Engineer: The binder covers a glutamate-rich surface of the bacterial chemotaxis protein CheW, made of strands, loops and helical turns. It is a nanobody, numbered sequentially along its chain.

The target is MGMKDIIMFEIDEERYGFPIDFVREVVEVPKIMPVPETPDFLLGIINLRGEILAVIDTKMRLGLSKTQVDDMSKLIIVESDEHKAGFLVRKLPSVIHIDEEKIVDENFSLSPKVDAKYIAGVVEEEFLVILRPEKLLSVNVD

The starting binder is DVQLQASGGGSVQAGGSLRLSCVASQNIIEVASAGWYRQVPGSQRERVALIWRRLTKYAGSVEGRFTISRDNAKNSIYLQMNNLKPEDSAVYYCRASGSGDYWGQGTQVTVSS

A model of the two together, with the target as the first chain:
Amino acid sequence: MGMKDIIMFEIDEERYGFPIDFVREVVEVPKIMPVPETPDFLLGIINLRGEILAVIDTKMRLGLSKTQVDDMSKLIIVESDEHKAGFLVRKLPSVIHIDEEKIVDENFSLSPKVDAKYIAGVVEEEFLVILRPEKLLSVNVD
Amino acid sequence: DVQLQASGGGSVQAGGSLRLSCVASQNIIEVASAGWYRQVPGSQRERVALIWRRLTKYAGSVEGRFTISRDNAKNSIYLQMNNLKPEDSAVYYCRASGSGDYWGQGTQVTVSS
């Protein structure tokens, strides 16, 4: 029983996070090159130090409205297995240290707008919804 | 680091009111998740009220009687406790979470019938 580190960001004054084990870095948003005939949540691709990565509109990926890219935007680079992509968020995310005992993985009431399949757990004391990055990286929603 | 100073406890008759205050030593209250907890000796610490931005949550036993609030200019959170009952007697602790997890030292509330 220990502590879990979560990279935390906000969408519409609601708090979300990814387990830090999946996070490689947080970067400024490079020029995004649009790619035709892709899902709406895929904003395009970027070249990050020679590596080509998809850029995912995190808000749209969760089934919410589209995000506008601006000077406050950041990318959270997320990797699970062989999949790696940038998740667009607004404003610099932060790290929070959570006692694993505080994470409830059933009866998610904090964010009724987000499909439960994307939710790994919630921390009520932090108003925090912990997401499943591996589910968000997949185009095949199980 | 960040230090939280709780105050405002005391003794009051049932039906009375008290207002707890918690002042942080650094300017964190505007962005922090914060709350009040209480503990009776021999029991686990119980969540009473939580606040983050405009969102609040309350334990069922205090909803409608207690109100959590914050004052960003004073870097403080408050707990207004109305219609107090003997079972509200406890040590009340404030908490703020941000870059770390910070707790106040506690303030005793005693409600007599």

How do they meet?

Analyst: The binder's CDR2 lies over target E10, E13, E14, R15 and F127, while CDR1, CDR3 and framework R47 reach the target's acidic run of E124, E125 and E126. Every structure and outcome here is computed, with effects drawn from comparing predicted interfaces, and none is measured.

Engineer: Each round edits the incumbent, the best design so far. What does S to N at position 99, in CDR3, do?

Analyst: The calculation is indifferent. Binder S99 has no lasting contact and asparagine only grazes target V95, so this position seems peripheral. Serine stays.

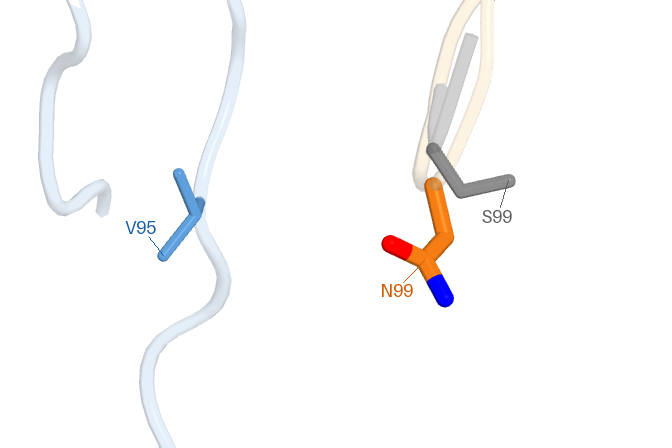
S to N at binder position 99 near target V95, with the old side chain gray, the new one orange and target residues blue. Here and below, any dashes link polar atoms that lie close in one sampled model; a bond that most other predictions lack is treated as absent in the text.

Engineer: And R to E at position 53, in CDR2?

Analyst: It is strongly disfavored by the calculation. Binder R53 forms a salt bridge with target E10, whereas the variant has no reliable docked arrangement. Reversing the charge probably turns attraction into repulsion.

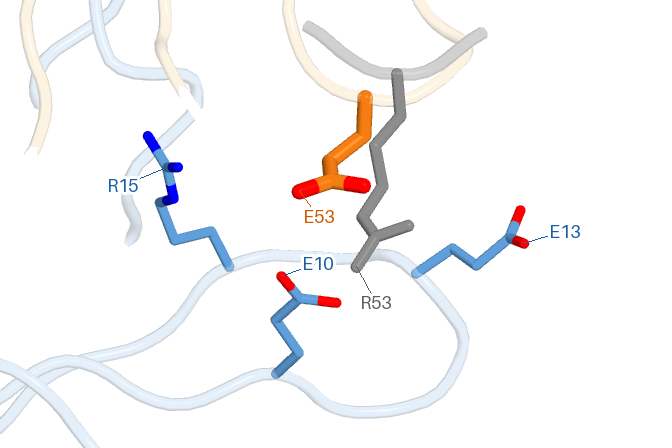
R to E at position 53, overlaid on the earlier pose, with target E10, E13 and R15.

Engineer: What about I to F at position 51, also in CDR2?

Analyst: The calculation disfavors it heavily. Binder I51 only brushes target F127, yet with phenylalanine the complex cannot be placed with confidence. So faint a contact doesn't explain this. The isoleucine may support the loop from within.

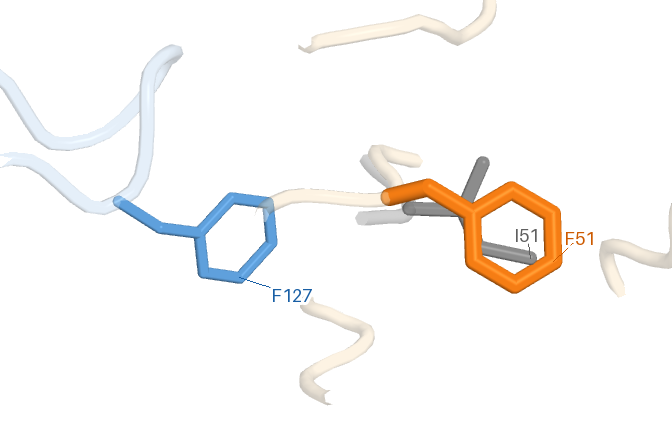
I to F at position 51, overlaid on the earlier pose, with target F127.

Engineer: How does L to Y at position 50, in the same loop, fare?

Analyst: It is sharply disfavored. Binder L50 rests against target E125 and F127, and tyrosine leaves no convincing pose. Its larger, rigid ring may not fit that space.

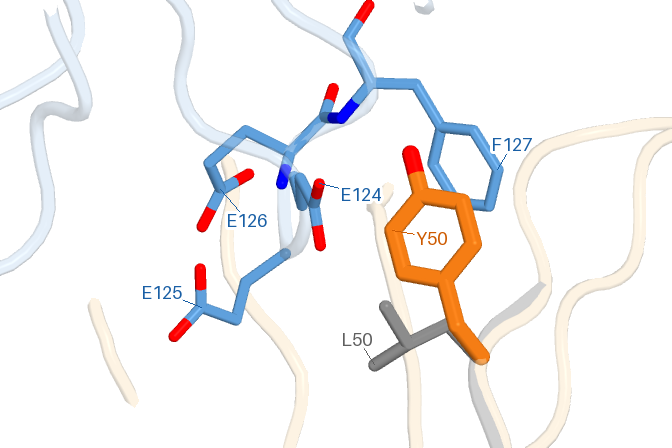
L to Y at position 50, overlaid on the earlier pose, with target E124, E125, E126 and F127.

Engineer: Next is L to Q at position 55, further along CDR2.

Analyst: This edit is favored by the calculation and joins the incumbent. Binder L55 lies against target F127. Glutamine keeps that contact and adds a hydrogen bond to the backbone of target E13. Its amide likely suits a spot where an aromatic ring borders a polar loop.

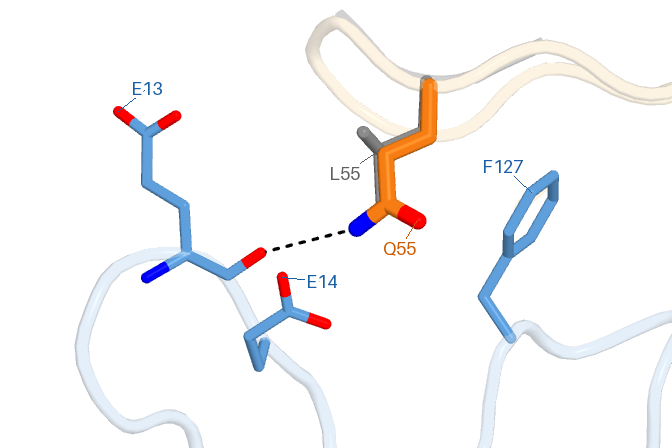
L to Q at position 55, with target E13, E14 and F127.

Engineer: What follows from R to Y at position 95, in CDR3?

Analyst: The calculation disfavors it. Binder R95 forms salt bridges with target E125 and E126, while tyrosine merely skims those and target K102. Binder S33 trades its hydrogen bond to target E126 for one to the E125 backbone, and binder D101 pairs with K102. Hydrogen bonds from binder V31 and K57 to target R15 and S109, respectively, disappear. The gains apparently cannot replace a positive charge at the acidic run.

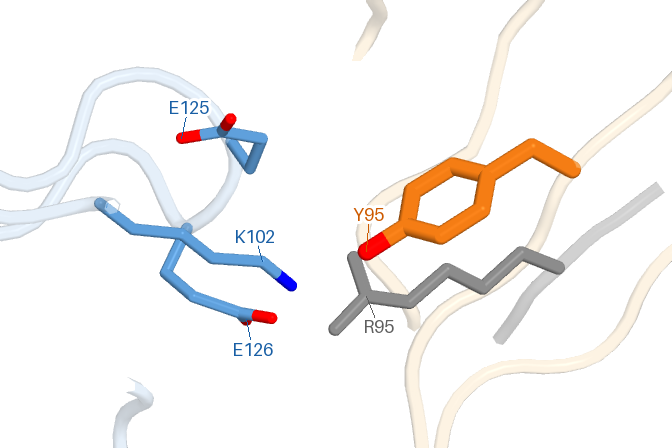
R to Y at position 95, with target K102, E125 and E126.

Engineer: And S to D at position 33, in CDR1?

Analyst: That is disfavored by a wide margin. Binder S33 sits against target E126 and hydrogen-bonds to it. Aspartate yields no dependable pose, plausibly because it crowds one carboxylate against another.

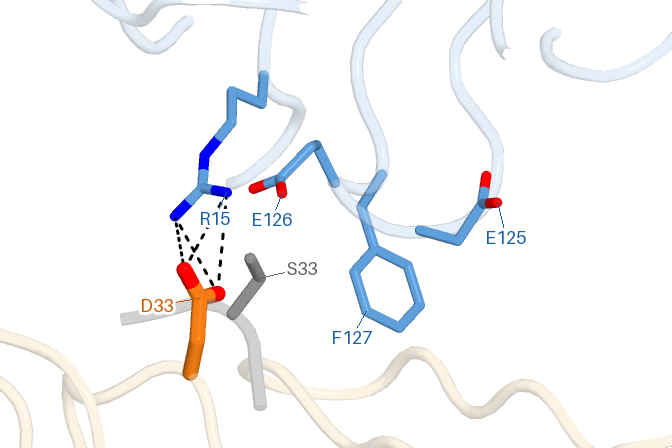
S to D at position 33, with target R15, E125, E126 and F127.

Engineer: Back in CDR2, what about W to N at position 52?

Analyst: The calculation strongly disfavors it. Binder W52 spreads across target E10, E13, E14, R15 and F127, and with asparagine the docking becomes uncertain. A short polar side chain probably cannot cover that patch.

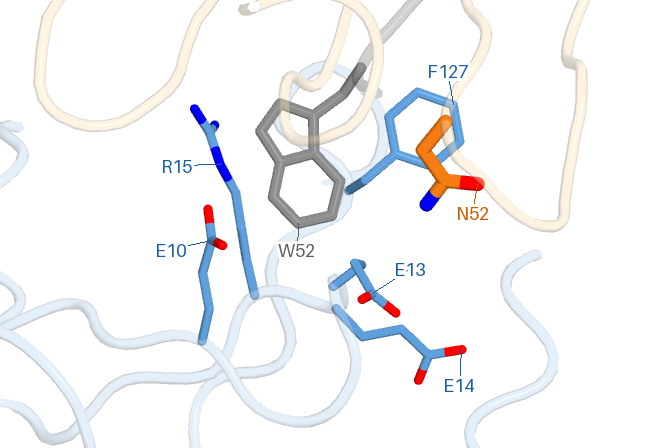
W to N at position 52, with target E10, E13, E14, R15 and F127.

Engineer: What does R to G at position 53 give?

Analyst: It is disfavored. Binder R53 pairs with target E10 and leans on E13, while glycine holds no stable contact. The binder's V31 backbone also loses its hydrogen bond to target R15. Removing the charge costs less than reversing it, which fits an electrostatic role.

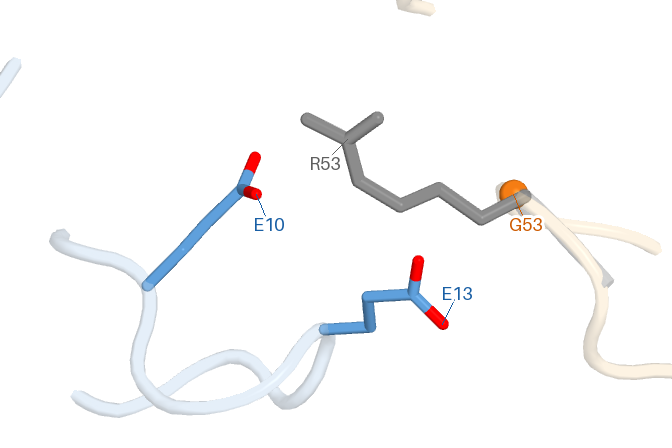
R to G at position 53, with target E10 and E13.

Engineer: How about L to T at position 50?

Analyst: The calculation disfavors this one severely. Leucine's packing against target E125 and F127 gives way to an unsettled pose. Threonine is smaller and more polar, so with tyrosine also faring badly, the site seems to need a close hydrophobic fit.

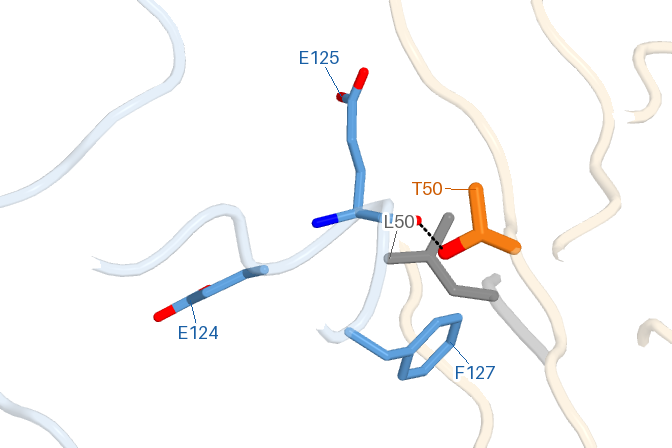
L to T at position 50, with target E124, E125 and F127.

Engineer: And I to D at position 51?

Analyst: It is heavily disfavored. Isoleucine's light touch on target F127 again fails to explain why no trustworthy pose remains. If this residue supports the loop from within, a buried charge could disturb it just as a bulky ring could.

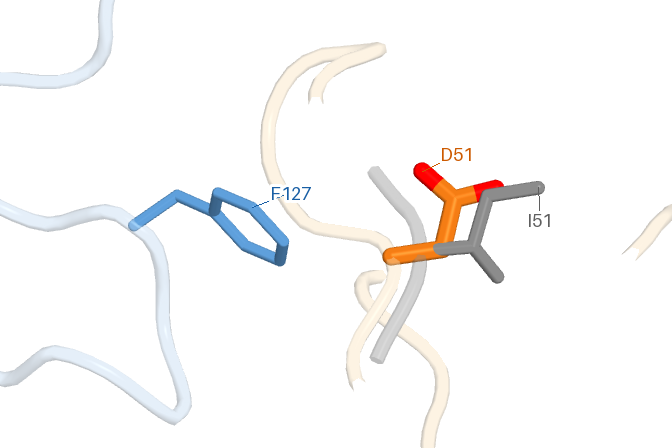
I to D at position 51, overlaid on the earlier pose, with target F127.

Engineer: What happens with S to A at position 33?

Analyst: The calculation favors it, and alanine is carried forward alongside Q55. It still nestles against target E126 but gives up serine's hydrogen bond, and the bond from the binder's V31 backbone to target R15 goes too. The contacts don't account for the gain. Perhaps a small, uncharged side chain matters more here than a hydroxyl.

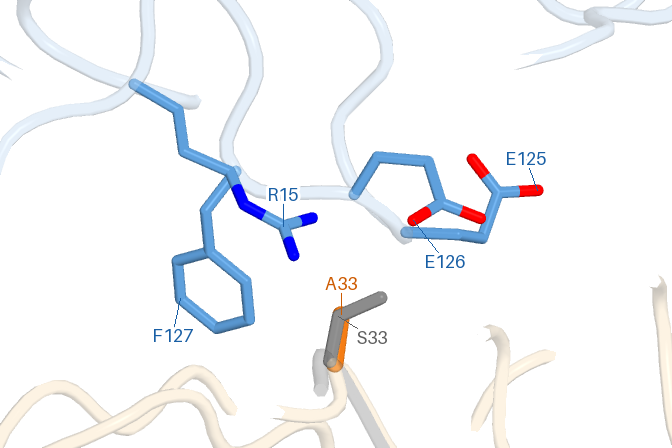
S to A at position 33, with target R15, E125, E126 and F127.

Engineer: What of L to F at position 50?

Analyst: It is strongly disfavored by the calculation. Leucine fits against target E125 and F127, but phenylalanine produces no credible complex. Hydrophobicity alone seems insufficient. Taken with tyrosine and threonine, this points to leucine's size and shape.

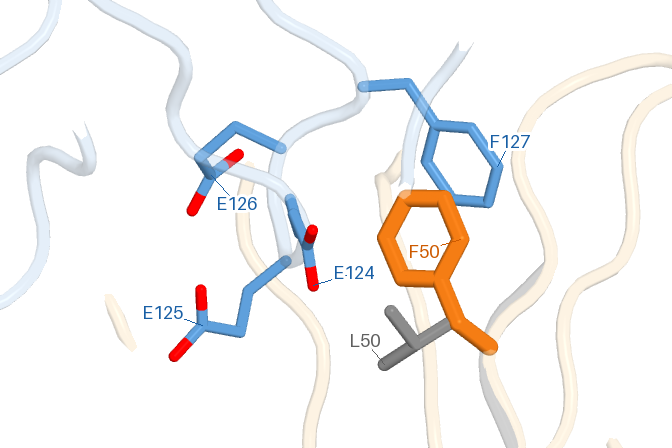
L to F at position 50, overlaid on the earlier pose, with target E124, E125, E126 and F127.

Engineer: In CDR3, how does G to D at position 98 come out?

Analyst: It is neither favored nor disfavored, so glycine stays. Binder G98 has no persistent contact, and aspartate only grazes target R15 and I96. No salt bridge to that arginine appears, which may be why the charge adds nothing.

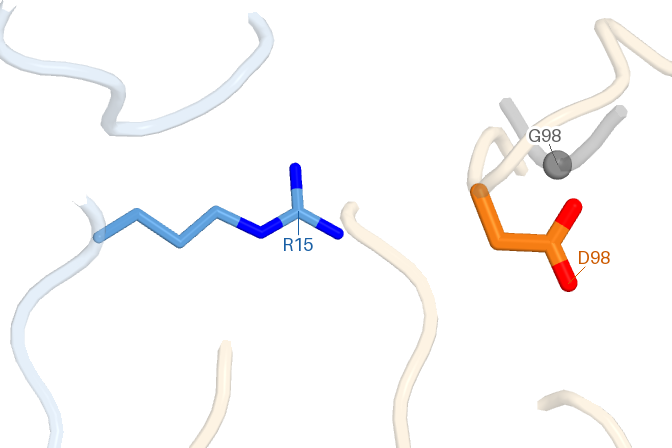
G to D at position 98, with target R15.

Engineer: And A to F at position 33?

Analyst: The calculation disfavors it sharply. Binder A33 tucks against target E126, while phenylalanine leaves the binder without a well-defined placement. With serine tolerated, alanine preferred and aspartate disfavored, the space looks tight and unsuited to negative charge.

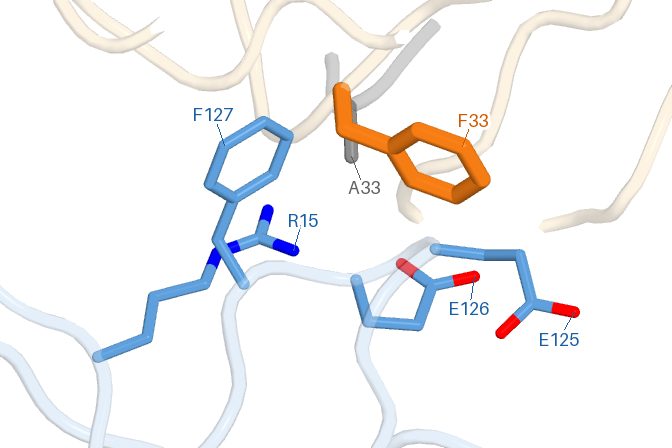
A to F at position 33, overlaid on the earlier pose, with target R15, E125, E126 and F127.

Engineer: What about D to H at position 101, in CDR3?

Analyst: The calculation rates it about level, and the incumbent stands. Binder D101 makes no consistent contact. Histidine settles against target I96 and hydrogen-bonds to the backbone of target H97, but binder R47 stops packing against target E125. The gain and loss may cancel.

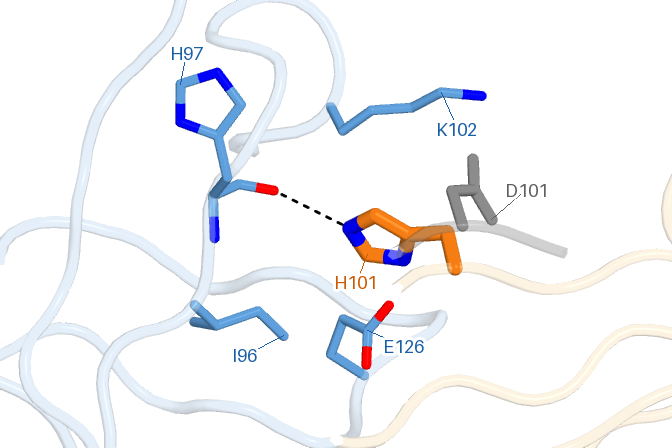
D to H at position 101, with target I96, H97, K102 and E126.

Engineer: How does W to R at position 52 fare?

Analyst: It is disfavored. In place of tryptophan's broad coverage, arginine forms a salt bridge with target E10, hydrogen-bonds to the E13 backbone and lies against R15 and F127. Binder R53 gains a salt bridge to target E13, but binder Q55 loses hydrogen bonds to that residue's backbone and to E14. The new charge also sits near target R15. Arginine's length may cover more than asparagine can, while repulsion and the lost bonds likely outweigh its gains.

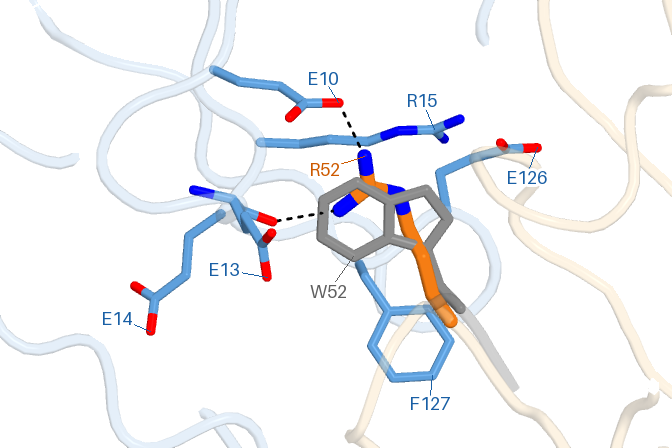
W to R at position 52, with target E10, E13, E14, R15, E126 and F127.

Engineer: And W to F at position 52?

Analyst: This is favored by the calculation and enters the incumbent. Phenylalanine keeps tryptophan's packing against target E10, E14, R15 and F127, giving up E13. The backbones of binder V31 and S97 gain hydrogen bonds to target R15. The patch seems to suit a neutral aromatic ring, and the smaller one may let R15 settle against the binder.

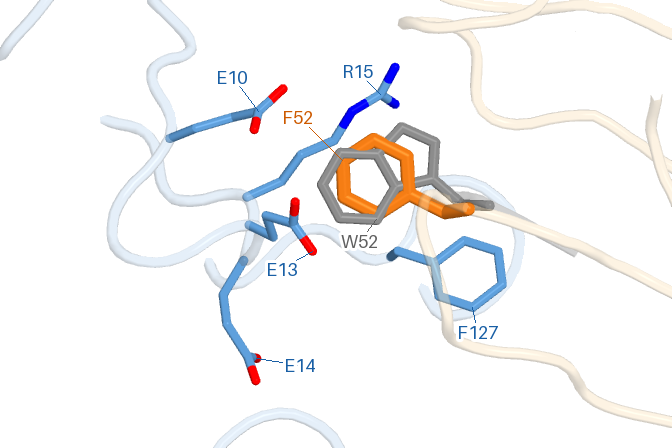
W to F at position 52, with target E10, E13, E14, R15 and F127.

Engineer: Which design is best overall?

Analyst: The one combining L to Q at position 55, S to A at position 33 and W to F at position 52. The calculation strongly favors it over the start, although its predicted interface is only moderately confident and real binding is unknown. Binder Q55 still touches target F127 there, but its earlier hydrogen bond to the E13 backbone is not evident.

The sequence is DVQLQASGGGSVQAGGSLRLSCVASQNIIEVAAAGWYRQVPGSQRERVALIFRRQTKYAGSVEGRFTISRDNAKNSIYLQMNNLKPEDSAVYYCRASGSGDYWGQGTQVTVSS

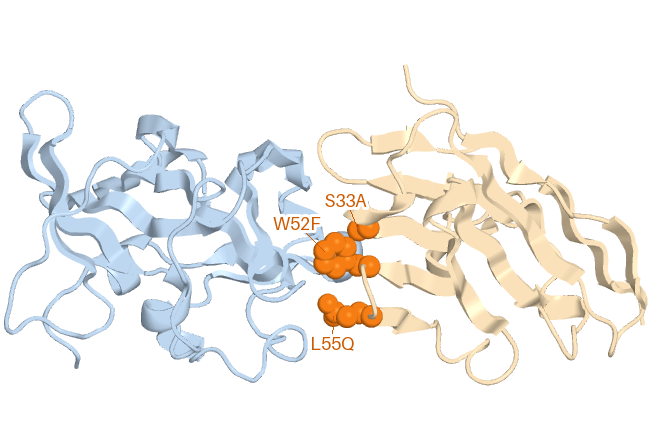
The whole final complex, with the target pale blue, the binder pale orange and the side chains that differ from the start as orange spheres.

Engineer: So what does this target want from a binder?

Analyst: The predictions favor positive charges facing its glutamates. Binder R53 pairs with target E10, and binder R95 with target E125 and E126. Binder R54 meets target E13 and binder R47 meets target E124 and E125, though neither binder position is tested by an edit. Hydrogen bonds from binder Y37 to target E125 and binder S97 to target E126 are likewise untested.

Around target F127 and R15, the predictions favor a close fit: leucine at binder position 50, phenylalanine at 52 and glutamine at 55, with isoleucine kept at 51. Against target E126, they prefer a small, uncharged alanine at binder position 33. The edits tried at binder positions 98, 99 and 101 make little difference.

They argue against acidic residues at binder positions 33, 51 and 53, aromatic rings at 33, 50 and 51, threonine at 50, asparagine or arginine at 52, and giving up the arginines at 53 and 95.